Designing a minibinder for a Peptoclostridium methyltransferase

How can a small helical protein grip a surface that mixes charge, hydrophobic side chains and exposed backbone? This site on methyltransferase type 11 from Peptoclostridium has all three: a helix carrying glutamates and an arginine, a strand with lysine, leucine and valine, and loops with a proline and more glutamates. Any polar group that a binder covers must give up water and needs a partner in return.

The target sequence, possibly one domain of the protein, is: MAHIFDEKMMKKLDSPERRREMPPLETLEMLGLREGDTAADIGCGIGFFSLSAAQIVGSEGLVYAFDISAAMLEELTRRAEKESISNIKALVSTQYEFPIEEGVVDFCIVSNVFHEVDDRKRLLEAVWGMLRPGGRLAVMEWKKLQMEQGPPLDVRISQEELEGLLAECGFEVSGKGYISERFYWTSAVKG

The starting minibinder, 63 residues long, is: MTRKEFGEELDEELREDHAATQQRLFEKLRKAGVSNKDIFRIQEAHSEEHRALLKEVREIFGL

Co-folded model of the target and the binder:
């Protein structure tokens, strides 16, 4: 039986270049993830952020890792086992429906997801619902600038557009910046 | 094939079966309007049984 993933696909999802551009431990710490948090990773893939998030939140914390592909989640689980990480719950989702109770998450990261969804507000409403009052959201996305790499310009969301959507959904923007020449980040709080 | 190679092959097949079942169950439950809380409970129950099965397979085949 053939594997669903091969080395070429895995290198695209977790490459030395991506790690250099957005080192996952340092990036999550900068975005405000803390020891003891219950975290959610939306569109987690094979665990680029989830594996580091599990280390940061520690044995008193928990990571909910959501992806639409159960095959991605199996690879995440295999990688977690190799690192002896046991505080990740990998759960199949849609882009808008996450099997989790409302109000249980302290920190949510949504990285490179908004350019792929048709209904960005619906995604943000679902994220709002899973966050506890005072919970934090971090979004990472491609800058809306012409580049050789990344998604087409017309499917990108600018930082300003994202701030508007966040406000419409009841979030208060708490920080913003750039992680590299290609990506921005925005942090917000469920008020 | 060796006993260890057989065990590794079985482990991989069981992981693939787990993923396929998770995908199918999620789709059926979601379409039926099952709540997120209950979908979570079912997904976790299935994964707990899967982990117990893999533990036995790994012990038996020395993985």

Nothing here is measured: all structures and effects on binding are a model's predictions. Each variant makes one replacement in the binder and is compared with the parent sequence, the best design up to that point.

1. Problem: Ala19, in the binder's first helix, rests against the target's Ala70 and Glu74. What does Ala19Val do? Solution: Predicted affinity is much lower, and the parent sequence stays. The model cannot place the variant reliably. Valine branches close to the backbone, so it may be too wide for the gap between the two helices.

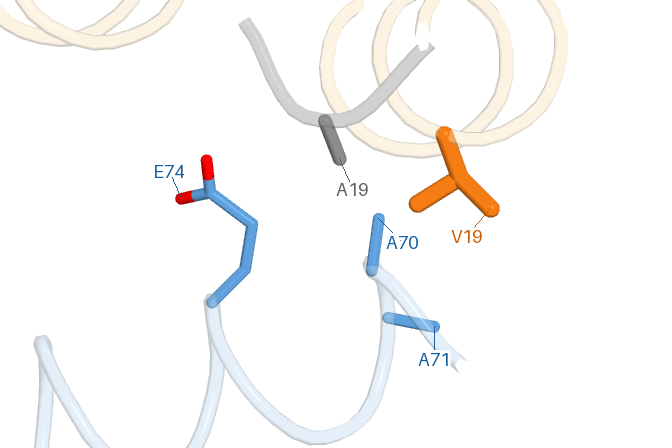
Ala19Val near the target's Ala70, Ala71 and Glu74, with the old side chain gray, the new one orange and target residues blue. These views use one predicted model apiece and draw its polar contacts as dashes; the description keeps to bonds found in a majority of the models.

2. Problem: Asn36, in the binder's second helix, hydrogen-bonds to the backbone of the target's Phe98 and touches Phe98 and Pro99. How does Asn36Phe fare? Solution: It underperforms in silico and is dropped. Its position on the target is uncertain, but a phenyl ring cannot make asparagine's hydrogen bond, which is a plausible cause.

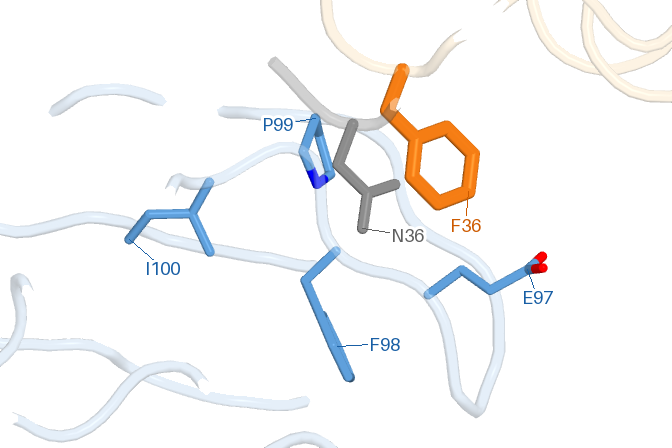
Asn36Phe beside the target's Glu97, Phe98, Pro99 and Ile100.

3. Problem: The binder's Ala19 touches both Ala70 and the acidic Glu74 of the target. What follows from Ala19Lys? Solution: The modelled interface deteriorates sharply, so alanine remains. No trustworthy binding arrangement emerges. Lysine could in principle pair with glutamate, but its long chain probably has no room here.

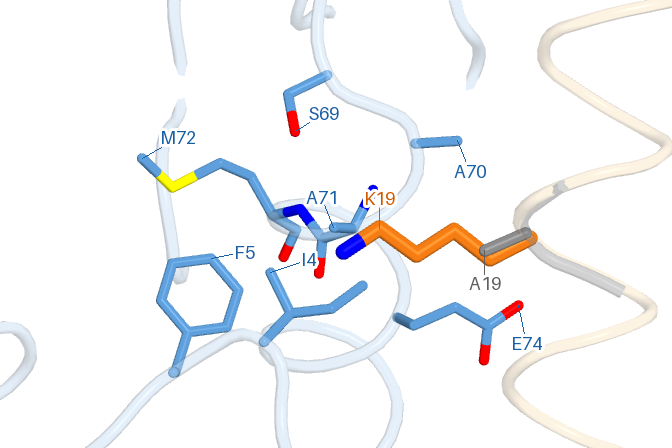
Ala19Lys, laid onto the parent's pose, near the target's Ser69, Ala70, Ala71 and Glu74.

4. Problem: Ile39, in the second helix, lies against the target's Pro99. What is the effect of Ile39Tyr? Solution: Predicted affinity is essentially unchanged, and the parent sequence is kept. Tyrosine also meets Pro99, suggesting that either an aliphatic or an aromatic surface can cover the proline. Elsewhere the binder's Glu16 reaches the target's Ile4, while its Arg30, Phe40 and Glu44 lose some contact, including the Glu44 salt bridge to the target's Lys89.

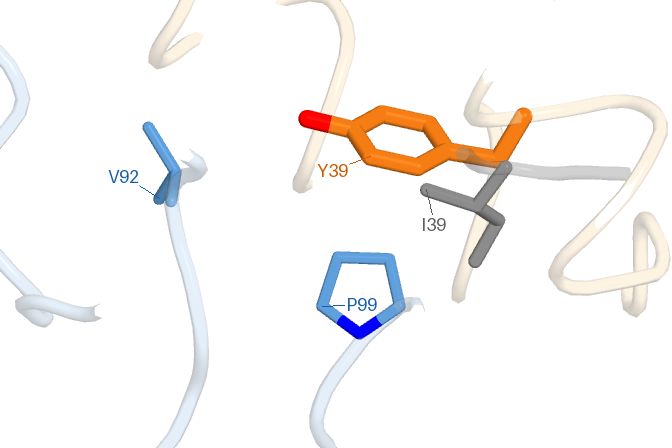
Ile39Tyr with the target's Val92 and Pro99.

5. Problem: Arg58, late in the second helix, forms a salt bridge with the target's Glu81. How does Arg58Lys compare? Solution: It strongly outperforms in silico and becomes the parent sequence. Lysine keeps the salt bridge, and the binder's Glu16 gains contact with the target's Ile4. A compact amine may suit this spot better than arginine's broad guanidinium group, but the contacts do not explain so large a gain.

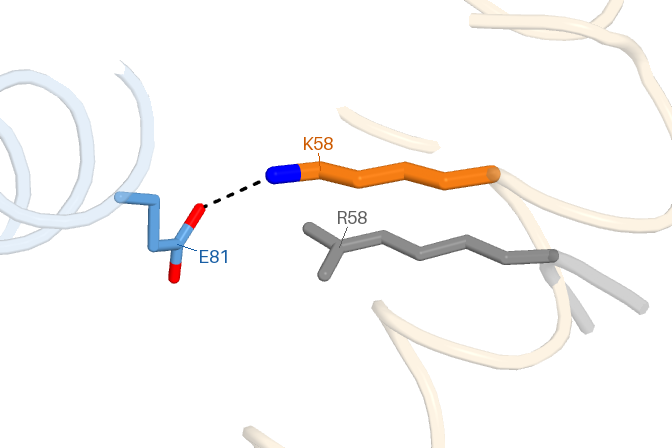
Arg58Lys opposite the target's Glu81.

6. Problem: The binder's Asn36 still bonds to the target's Phe98 backbone and leans on Phe98 and Pro99. What happens with Asn36Ser? Solution: The modelled interface holds about level, and asparagine stays. Serine keeps the backbone hydrogen bond and the Pro99 contact while giving up the packing against Phe98. The hydrogen bond therefore seems to matter more than the extra surface.

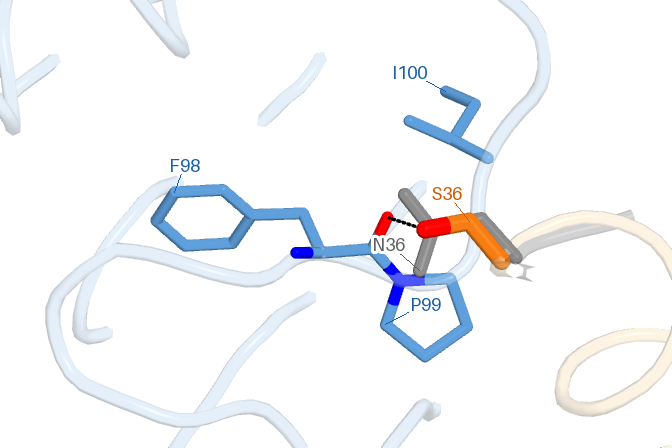
Asn36Ser beside the target's Phe98, Pro99 and Ile100.

7. Problem: Gln43, in the second helix, contacts the target's Leu91 and Val92 and hydrogen-bonds to the Val92 backbone. What comes of Gln43Arg? Solution: This replacement is expected to reduce affinity greatly and is discarded. The model finds no convincing placement. A neutral amide suits exposed backbone among hydrophobic side chains, whereas arginine probably brings too much length and a charge that is costly to bury.

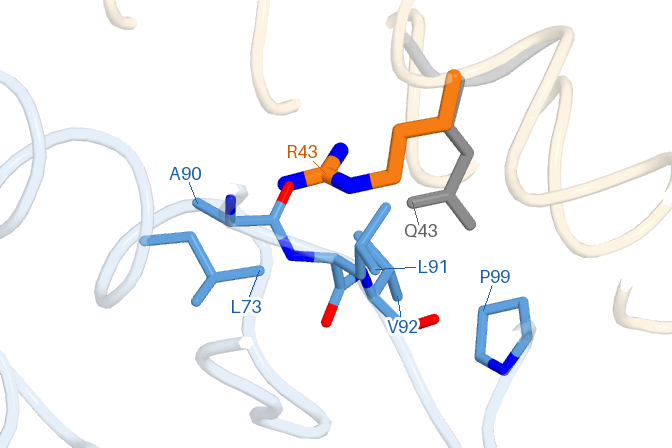
Gln43Arg, laid onto the parent's pose, near the target's Ala90, Leu91, Val92 and Pro99.

8. Problem: In the parent sequence carrying Lys58, Asn36 has the same contacts with the target's Phe98 and Pro99. How does Asn36Phe fare in this background? Solution: Predicted affinity falls steeply, and the parent sequence stands. The ring lies against the target's Glu97, Phe98 and Pro99, but the Phe98 backbone bond is gone. The binder's Phe26 gains contact with the target's Pro99, while its Gln43 loses the bond to Val92 and its Lys37 loses Glu101. Since serine is tolerated, the likely trouble is a bulky group that cannot hydrogen-bond and unsettles its neighbours.

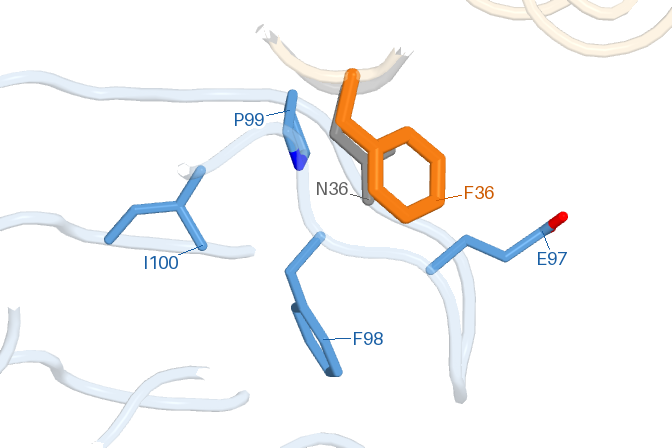
Asn36Phe in the Lys58 background, with the target's Glu97, Phe98 and Pro99.

9. Problem: Lys37, in the second helix, lies along the target's Glu101 and forms a salt bridge with it. What does Lys37Arg change? Solution: The variant performs much like its parent in silico and is not adopted. Arginine only grazes Glu101. The salt bridge apparently contributes little, as is common for ion pairs that water can reach.

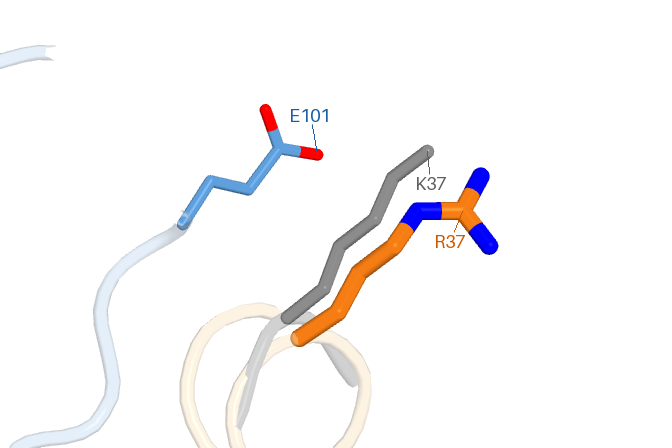
Lys37Arg near the target's Glu101.

10. Problem: In the current parent sequence, Ala19 sits against the target's Ala70. What is the result of Ala19Thr? Solution: A large drop in predicted affinity leaves alanine in place. The complex again cannot be modelled with confidence. Threonine is shaped like valine but carries a hydroxyl, so their shared outcome points to size more than polarity.

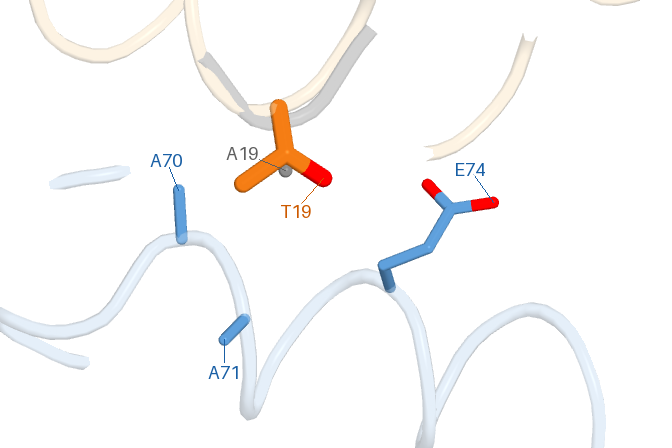
Ala19Thr near the target's Ala70, Ala71 and Glu74.

11. Problem: Gln23, in the first helix, hydrogen-bonds to the backbone of the target's Ile68 and Ala70 and also rests on Ala70. How does Gln23Asn perform? Solution: The modelled interface deteriorates, so glutamine is retained. Asparagine only brushes the target's Ile68, Ala70 and Val92, and the hydrogen bonds disappear. The binder's Phe26 gains contact with Pro99 and its Glu16 loses Ile4. With one methylene fewer, the same amide probably falls short of the target backbone.

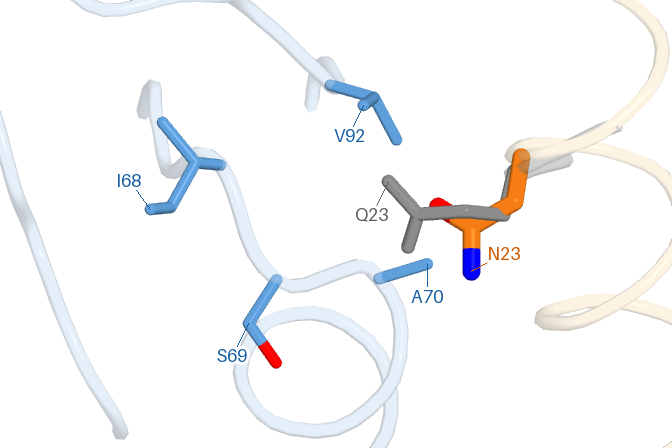
Gln23Asn with the target's Ile68, Ser69, Ala70 and Val92.

12. Problem: Leu54, in the second helix, has only marginal contact with the target's Glu81. What does Leu54Lys bring? Solution: It is expected to reduce affinity and is set aside, even though lysine forms a salt bridge with Glu81. The contacts alone do not account for this. The binder's Arg15 and Lys58 already pair with that glutamate, so another positive charge may crowd them, or leucine may help hold the binder's helices together.

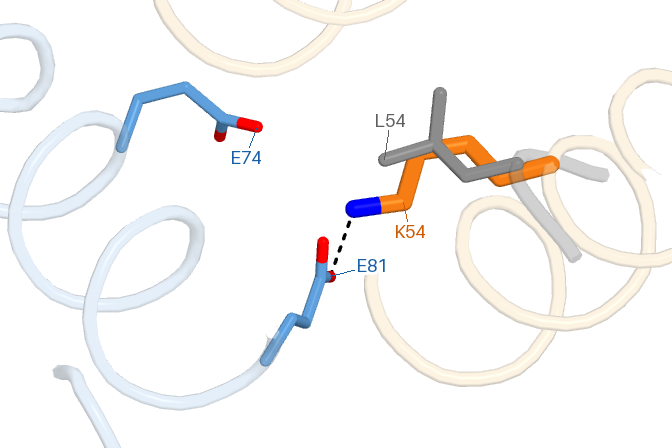
Leu54Lys facing the target's Glu74 and Glu81.

13. Problem: The binder's Lys37 makes both a salt bridge and side-chain contact with the target's Glu101. What follows from Lys37Phe? Solution: Predicted affinity hardly moves, and lysine stays. Phenylalanine lies against Glu101 with no charge to offer. Together with the arginine variant, this suggests a permissive position where ion pairing is optional.

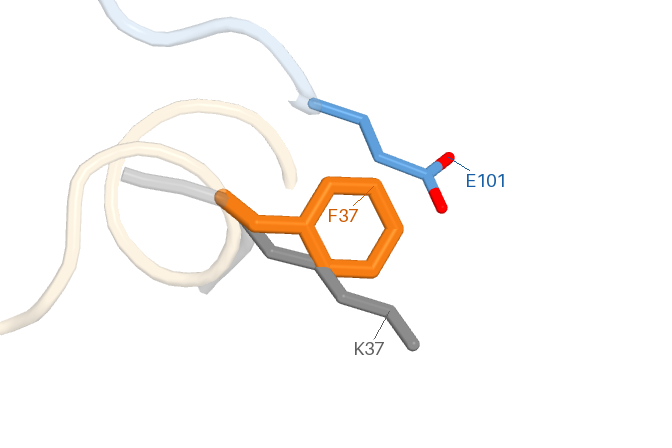
Lys37Phe next to the target's Glu101.

14. Problem: The binder's Ala19 presents its methyl group to the target's Ala70. What does Ala19Asp do? Solution: It underperforms in silico by a wide margin and is rejected. The binder adopts a different pose, in which Asp19 forms a salt bridge with the target's Lys176, outside the original site. A negative charge near the target's Glu74 may add repulsion, but hydrophobic, polar, basic and acidic replacements all fare badly, so lack of space is the simplest inference.

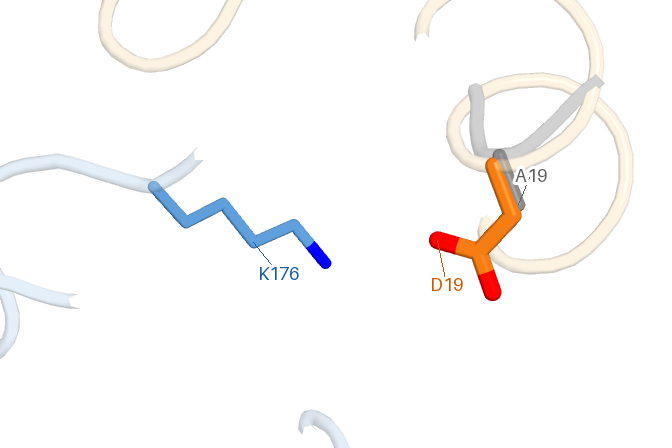
Ala19Asp with the target's Lys176, showing the old binder laid onto the new pose.

15. Problem: Glu44, in the second helix, touches the target's Lys89 and forms a salt bridge with it. How does Glu44Asp compare? Solution: The modelled interface improves, and this variant becomes the parent sequence. Aspartate keeps both interactions. The binder's Glu48 now also pairs with Lys89, and its Phe26 gains contact with the target's Pro99. The shorter side chain may hold the lysine in a better position or lose less freedom on binding.

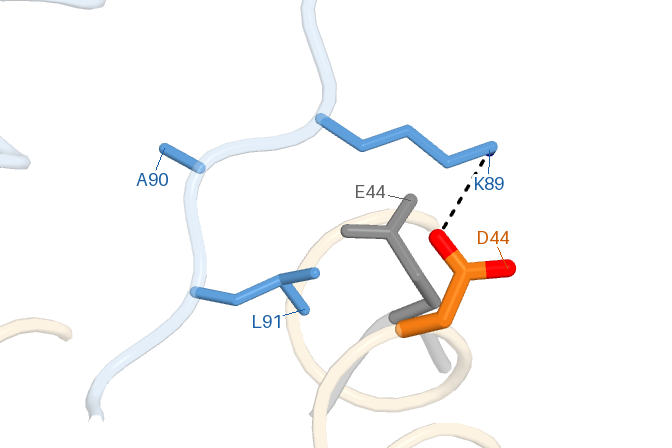
Glu44Asp with the target's Lys89, Ala90 and Leu91.

16. Problem: Gln22, in the first helix, just skims the target's Ala70 and Val92. What is the effect of Gln22Lys? Solution: Predicted affinity is higher, and Lys22 is carried forward with Asp44 and Lys58. Lysine lies against Ala70 and Val92 and hydrogen-bonds to the target's Ala90 backbone. Its hydrocarbon stem probably covers the nonpolar surface while its amine reaches a carbonyl beyond. The binder's His50 gains contact with the target's Glu74, while its His18 loses a hydrogen bond there, and the recent Glu48 and Phe26 gains vanish.

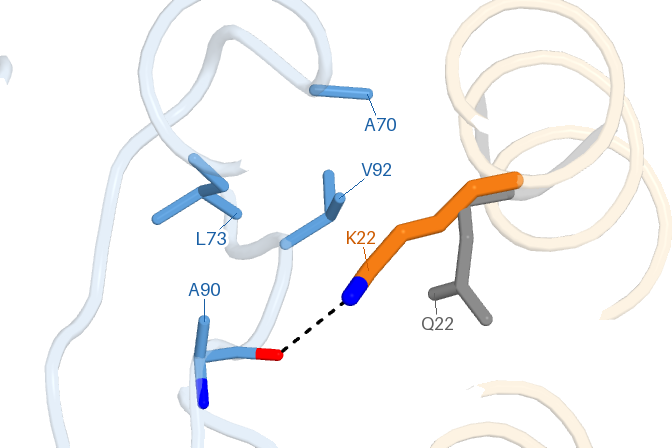
Gln22Lys among the target's Ala70, Leu73, Ala90 and Val92.

17. Problem: The binder's Lys22 now spans the target's Ala70 and Val92 and bonds to the Ala90 backbone. What happens with Lys22Leu? Solution: The variant underperforms in silico, so lysine remains. Leucine keeps only the Val92 contact, although the binder's His18 regains its bond to the target's Glu74. Hydrophobicity alone seems insufficient here, and both glutamine and leucine lack lysine's long reach and terminal amine.

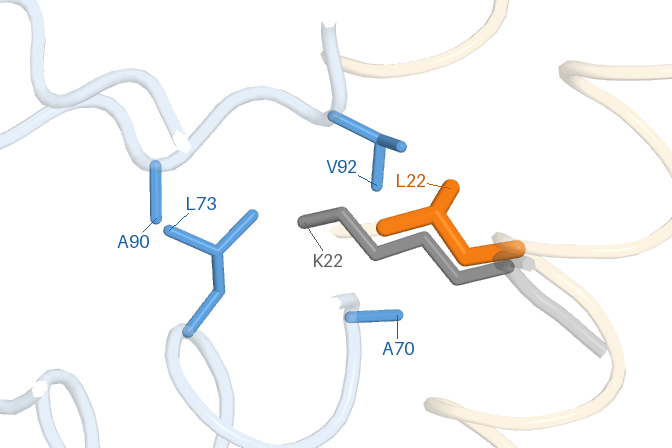
Lys22Leu among the target's Ala70, Leu73, Ala90 and Val92.

18. Problem: Arg30, in the first helix, contacts the target's Thr94 and Glu97 and forms a salt bridge with Glu97. How does Arg30Met fare? Solution: The modelled interface is about as good as before, and arginine is kept. Methionine touches only Glu97, which gains a hydrogen bond from the binder's Asn36. Either that bond compensates or the salt bridge is worth little.

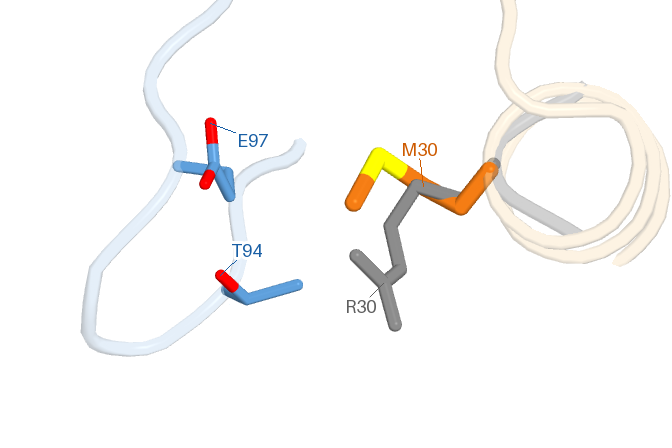
Arg30Met with the target's Thr94 and Glu97.

The best design carries Gln22Lys/Glu44Asp/Arg58Lys. It far outperforms the starting design in silico, and its interface is predicted with confidence.

Its sequence is: MTRKEFGEELDEELREDHAATKQRLFEKLRKAGVSNKDIFRIQDAHSEEHRALLKEVKEIFGL

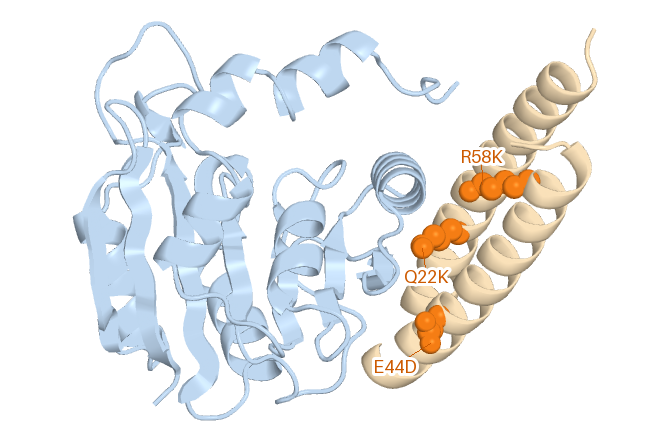
The final complex, with the target pale blue, the binder pale orange and side chains that differ from the start as orange spheres.

What does this target want from a binder? The predictions favor a close fit at the target's Ala70, with alanine at binder position 19, and side chains that reach exposed target backbone. These are Lys22 to Ala90, Gln23 to Ile68 and Ala70, Gln43 to Val92, and a small polar residue at 36, asparagine or serine, to Phe98. The binder's Phe26 and Phe40 cover the neighbouring strand and loops, though neither is tested by replacement, and either isoleucine or tyrosine at 39 can cover the target's Pro99.

Among the charges, the predictions favor lysine over arginine at 58, opposite the target's Glu81, and aspartate over glutamate at 44, opposite its Lys89. The binder's Asp11, Glu12, Arg15 and His50 also meet the charged target helix but are untested, while positions 30 and 37 tolerate losing their salt bridges. The model disfavors every larger residue tried at 19, leucine at 22, a shortened amide at 23, phenylalanine at 36, arginine at 43 and lysine at 54. Overall, it favors preserving fit and backbone hydrogen bonds over adding salt bridges.